The binder covers a surface of helices and flanking loops, where aromatic and aliphatic side chains lie among charged ones. The target is a virion protein from Gammaproteobacteria, and the binder is a 90-residue minibinder. All structures and binding changes here come from prediction, and none from the bench.

Target: MTLNSSQPRGLRNNNPGNLRGSDAFKWQGEMGRDNKDFVVFDTPENGLRALARILQTYRNRYGLNTIEGVLSRYAPPSENNTESYIKHAVRAMGLSRHTPLTGQDYPRLMAVIVAHENGQQPFSLAQLTEGYKRGFV

Starting binder: MKKEKKISEEAYEKAMKAGRAFKKKVKKAAGSSDDELDELFFSFFRFVTSLYEKQGISANSASALFFRFFDRKFLKDDPELARLLRRPLR

Structure prediction before any mutation:
Amino acid sequence: MTLNSSQPRGLRNNNPGNLRGSDAFKWQGEMGRDNKDFVVFDTPENGLRALARILQTYRNRYGLNTIEGVLSRYAPPSENNTESYIKHAVRAMGLSRHTPLTGQDYPRLMAVIVAHENGQQPFSLAQLTEGYKRGFV
Amino acid sequence: MKKEKKISEEAYEKAMKAGRAFKKKVKKAAGSSDDELDELFFSFFRFVTSLYEKQGISANSASALFFRFFDRKFLKDDPELARLLRRPLR
């Protein structure tokens, strides 16, 4: 079967956060990498879990607990239009870029990341919340 | 709106020196385990953020300042380093 090339790469790869691979660490459900070094997951659930785990590391190890802090690391200005990304999240979530994120904010932030990375956001809140529970909590 | 907080010239020079040492270590260790690269980065992060915190900057502000500093001074003109550091953090 020919791949559906009209789907965004992240969604085709079950990697909605567009995470890149690592030679020494394999995610739960990681099957490999594509030709641009993005991870390919076996299910979208494992891709959402991995995205949530990255956000947990940001919070717990690096003290990044605001929209601005998270997105400045996730999508640094040297490689991204980070201000546009932050404004997208502020508008979508209804939070100041400086407000400390709470547990209920993380599935919504995940939705923003998916939408920004892929140009569409096909996951229900229940799917995002499950990814958050499995990866972040 | 508060203006960006100033850090002393001494703290800035120490942060730059640590960053150059980190960059040299990461590039020399290319092909080493990602665990080693993560610990090098975390040690660098902790060193610089402690310099900022000693000057009265809150921990959250110090983290944000560090990543802005690192992006501007080390990642902007070094795509190889940026690629090495996009791997998953643990």

At the outset, F41, F42 and F45 on binder helix 2 and F67 on helix 3 gather around target Y62. Binder E39 and R68 form salt bridges with target R61 and E68, respectively. Each variant is built on the best design so far, the parent, and compared with it.

Next to the parent, the F41Y variant is predicted to bind about equally well. Either ring rests against target Y62, so the added hydroxyl seems tolerated. Binder N60 and F67 pick up contacts while D71 loses some with target S78, and the parent stays.

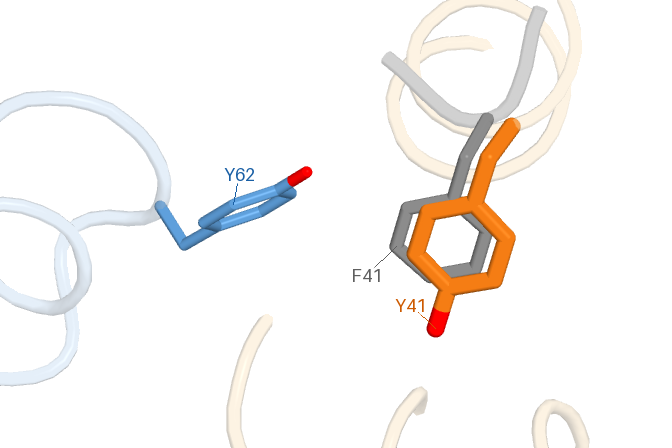
F41Y beside target Y62, with the old side chain gray, the new one orange and target residues blue. The close-ups each come from a single predicted structure, whose polar contacts are dashed; only those that persist from model to model count as bonds in the text.

Checked in silico, F67D looks like a major downgrade. The parent's phenylalanine lies against target Y62, L64 and R73, whereas the variant cannot be placed reliably. Aspartate probably fails to cover this largely nonpolar patch and would be costly to bury there.

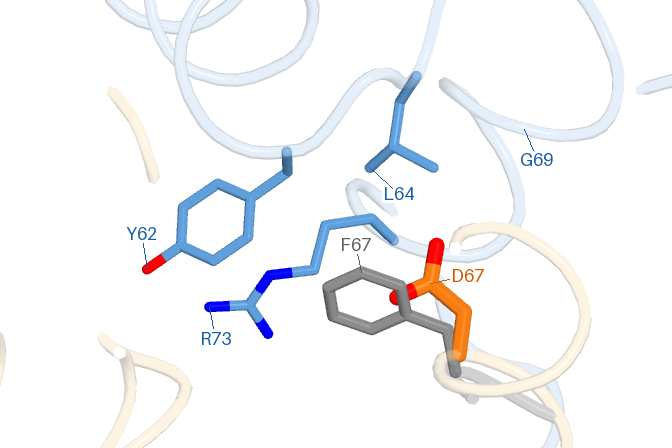
F67D laid onto the parent's pose, with target Y62, L64, G69 and R73.

R90Y is predicted to be binding-neutral. The binder's terminal arginine leans on target F25, while tyrosine only grazes W27, R53, I54 and T57. Neither seems a strong anchor in this pose, and the edit is dropped.

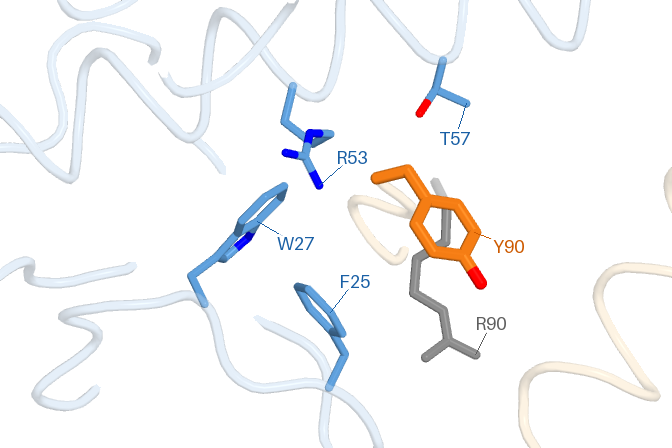
R90Y with target F25, W27, R53 and T57.

Carrying F42M, F67Y and L89F, the modelled complex appears less stable than the parent's. The edits alter two rings that meet target Y62 and enlarge a leucine that skims target I54, Y58 and R73. With three changes and no dependable pose, I cannot single one out.

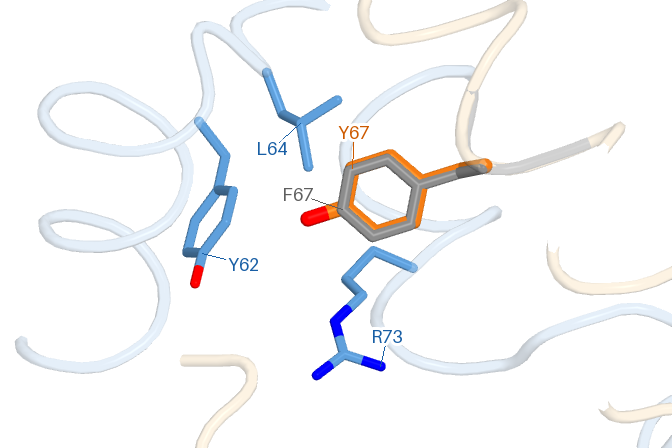
F67Y laid onto the parent's pose, with target Y62, L64 and R73.

According to the structural model, D38R decreases binding. The aspartate on helix 2 sits just within reach of target R61 and Y62. The variant's placement is uncertain, but an arginine here would plausibly repel target R61.

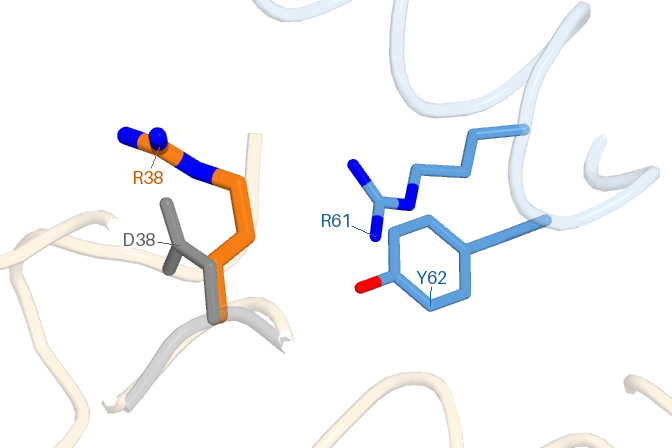
D38R laid onto the parent's pose, with target R61 and Y62.

The variant with E39Q, F45L and R87K is predicted to bind worse than the parent. It removes the charge paired with target R61, a ring against target Y62, and an arginine that brushes the target's R20–S22 loop. Any of these could matter, and no trustworthy pose emerges to separate them.

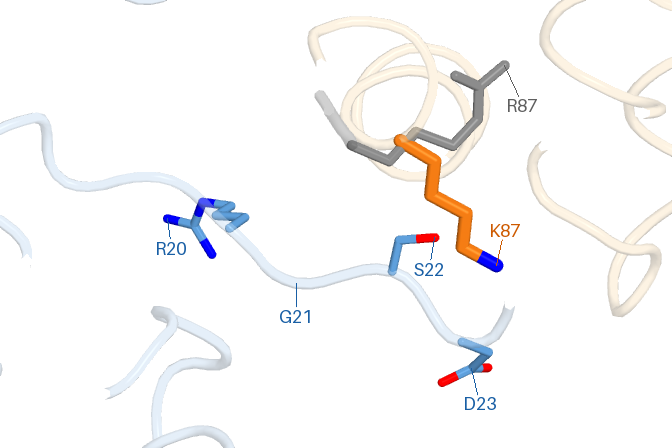
R87K laid onto the parent's pose, with target R20, G21, S22 and D23.

In silico, P88H looks like a downgrade. This helix 4 proline makes only glancing contact with target I54, and the variant has no well-defined pose. So light a contact explains little, though proline's restraint on the backbone may matter.

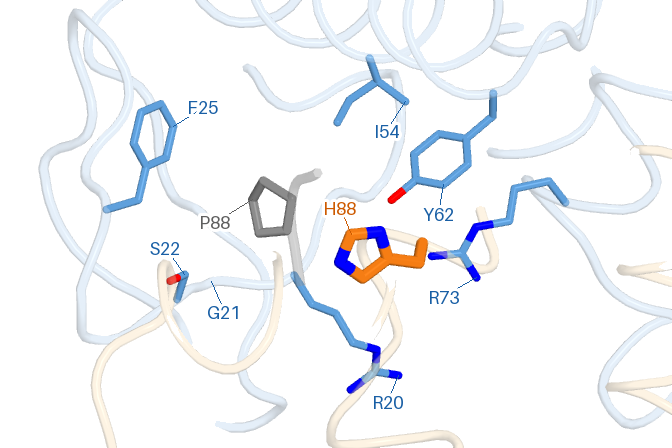
P88H laid onto the parent's pose, with target R20, G21, S22, F25, I54, Y62 and R73.

S63N is a large predicted gain for binding. The serine on helix 3 hydrogen-bonds to the backbone of target Y62 and touches L64. Asparagine bonds to the backbones of both Y62 and G63 and settles against G63, while binder D71 gains contact with target P76. The longer amide seems well matched to this exposed main chain, and the variant becomes the parent.

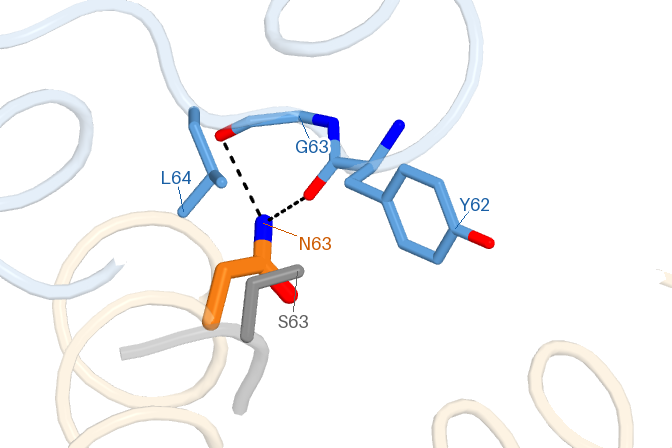
S63N with target Y62, G63 and L64.

With K3V, the modelled complex appears more stable than the parent's. Neither lysine nor valine in the binder's N-terminal loop makes lasting contact with the target, so the contacts offer no explanation. The edit is carried forward alongside S63N.

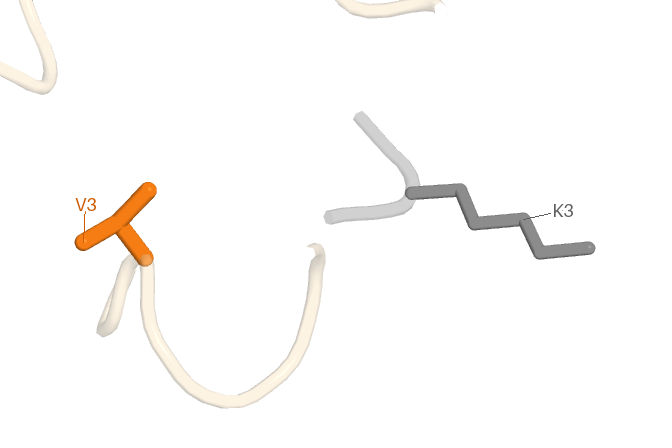
K3V, with the old binder laid onto the new pose and no target residue near enough to draw.

The model has R68M decreasing binding sharply. In the current parent, this helix 3 arginine hydrogen-bonds to target S72 and forms a salt bridge with E83, despite the like charge of target R97 nearby. Methionine lies against S72 and P77 but can make neither polar interaction, which probably accounts for the loss.

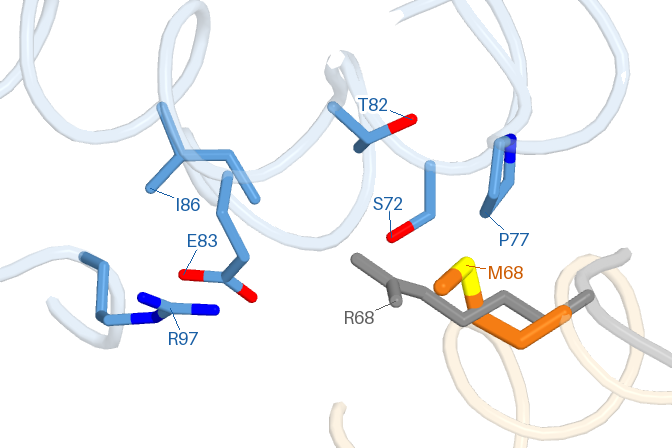
R68M with target S72, P77, T82, E83, I86 and R97.

Next to the parent, the variant with E39V, P88R and R90M is expected to bind worse. Valine gives up the salt bridge to target R61, and residue 88 loses its backbone hydrogen bond to target R73. Binder R90, by now hydrogen-bonded to target Y74 and the G17 backbone and paired with E117, gives way to a methionine against F25, I54 and T57. The pose shifts, and new bonds from binder R87 to target D23 apparently do not compensate. The cost cannot be assigned to one edit.

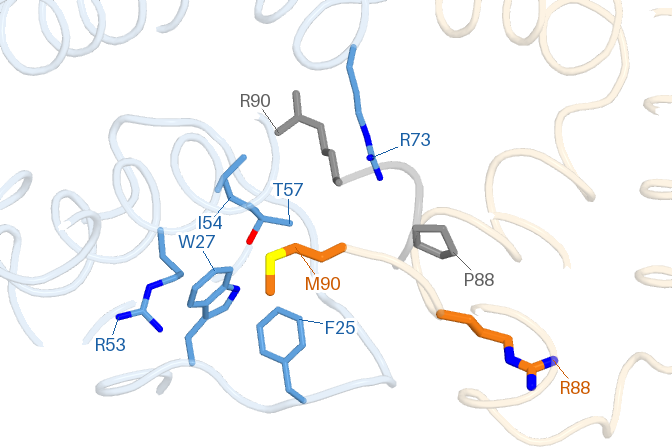
R90M and P88R, with the old binder laid onto the new pose, beside target F25, W27, R53, I54, T57 and R73.

Checked computationally, M1E looks like a wash. Methionine only brushes target E68, and glutamate finds no steady partner. Binder P88 and L89 gain some packing without evident benefit, and the parent stays.

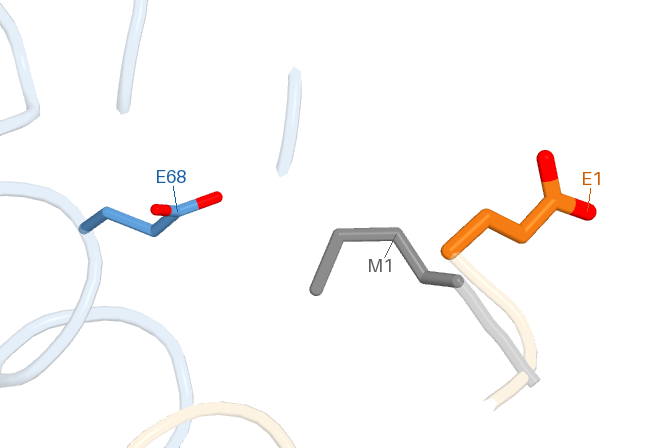
M1E near target E68.

N63Y is a large predicted loss for binding. It removes the amide that bonds to the backbones of target Y62 and G63, and the pose becomes unreliable. Since serine and asparagine both bond here, I suspect tyrosine is too bulky to bring its polar group to the same spot.

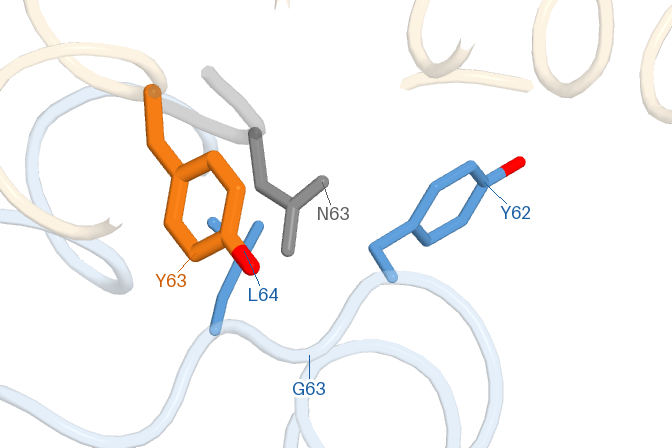
N63Y with target Y62, G63 and L64.

Carrying F67V, the modelled complex appears far less stable than the parent's. The ring spanning target Y62, L64 and R73 is gone, and no convincing pose remains. Valine is nonpolar but fares badly, as aspartate does, suggesting that this site needs size and reach as well as hydrophobicity.

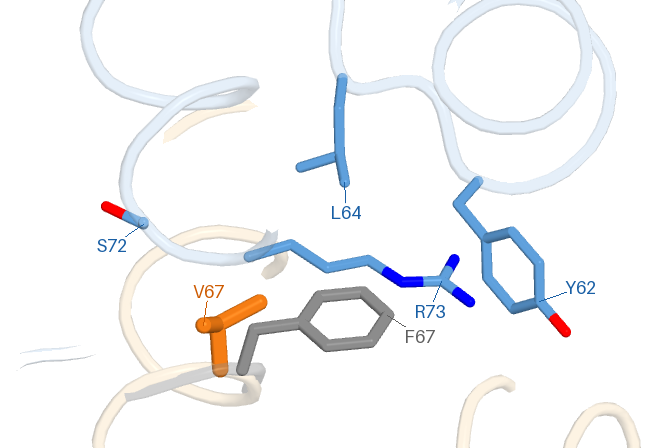
F67V laid onto the parent's pose, with target Y62, L64, S72 and R73.

According to the model, E39R decreases binding. Glutamate pairs with target R61, whereas arginine holds no stable contact. This edit comes alone, so it supports the inference that the salt bridge is useful, consistent with the variants containing E39Q and E39V.

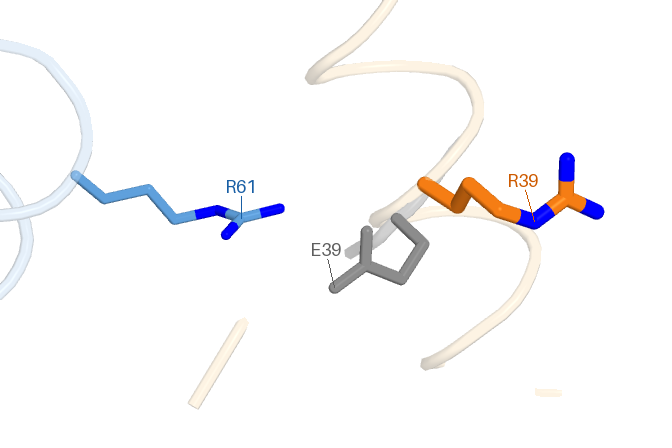
E39R near target R61.

The variant with M1E, K28A and S61R is predicted to bind better than the parent. On helix 3, the serine has no regular partner, but the new binder R61 forms a salt bridge with target E68 and rests on H98. Binder A64 also comes against target E68. Residue 28 on helix 1 stays off the interface, and binder E1 sits near the like charge of E68. The new bridge is a plausible cause, and M1E alone is neutral, but nothing separates S61R from K28A. All three are carried forward.

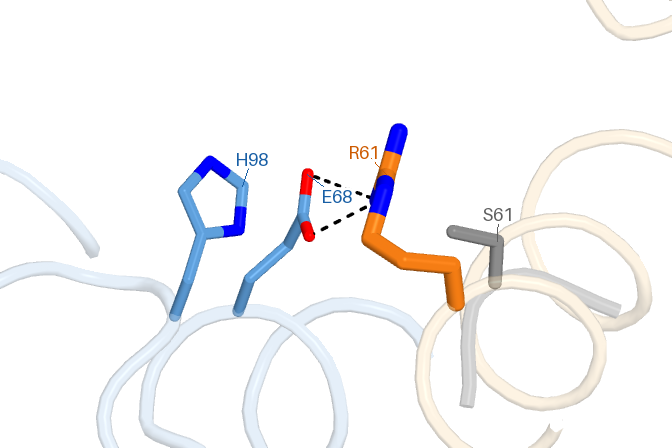
S61R with target E68 and H98.

In silico, F42M with I57L and R90P looks like a severe downgrade. Methionine keeps the phenylalanine's contacts with target R61 and Y62, and loop residue 57 stays clear of the target. Proline touches only target F25, abandoning the arginine's bonds to G17, Y74 and E117. Binder E39 also loses its salt bridge, and D34 and N63 lose packing. The lost arginine is an obvious suspect, although the edits are not separated.

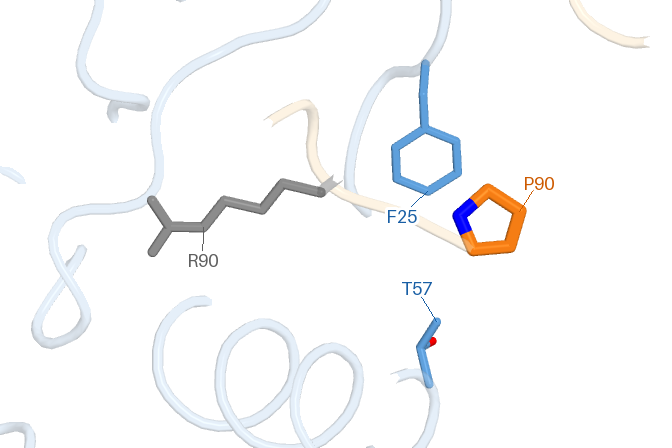
R90P, with the old binder laid onto the new pose, beside target F25 and T57.

The best design therefore carries M1E, K3V, K28A, S61R and S63N. It is predicted to bind far better than the start, with a confidently modelled interface.

Final binder: EKVEKKISEEAYEKAMKAGRAFKKKVKAAAGSSDDELDELFFSFFRFVTSLYEKQGISANRANALFFRFFDRKFLKDDPELARLLRRPLR

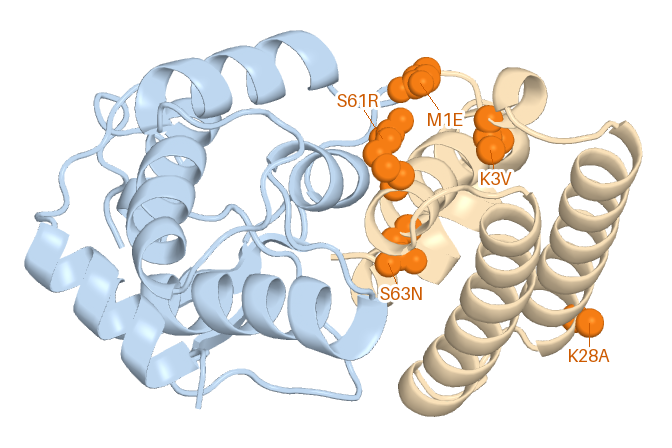
The final complex, with the target pale blue, the binder pale orange and side chains that differ from the start as orange spheres.

For this target, the predictions favor an aromatic cluster around target Y62. Binder F67 has the clearest support, joined by F42, F45 and either phenylalanine or tyrosine at 41. Beside it, they favor asparagine at binder 63 to bond with the backbones of target Y62 and G63.

Around that core, they favor complementary charges: acids at binder 38 and 39 facing target R61, and arginine at binder 68 for target S72 and E83. Arginines at binder 61, for target E68, and at 90, for target Y74 and E117, also look useful, though that evidence comes from combined edits and R90Y is neutral in the starting design. The predictions argue against a small or charged residue at binder 67, a bulky ring at 63, positive charge at 38 or 39, a nonpolar replacement at 68, and histidine in place of P88.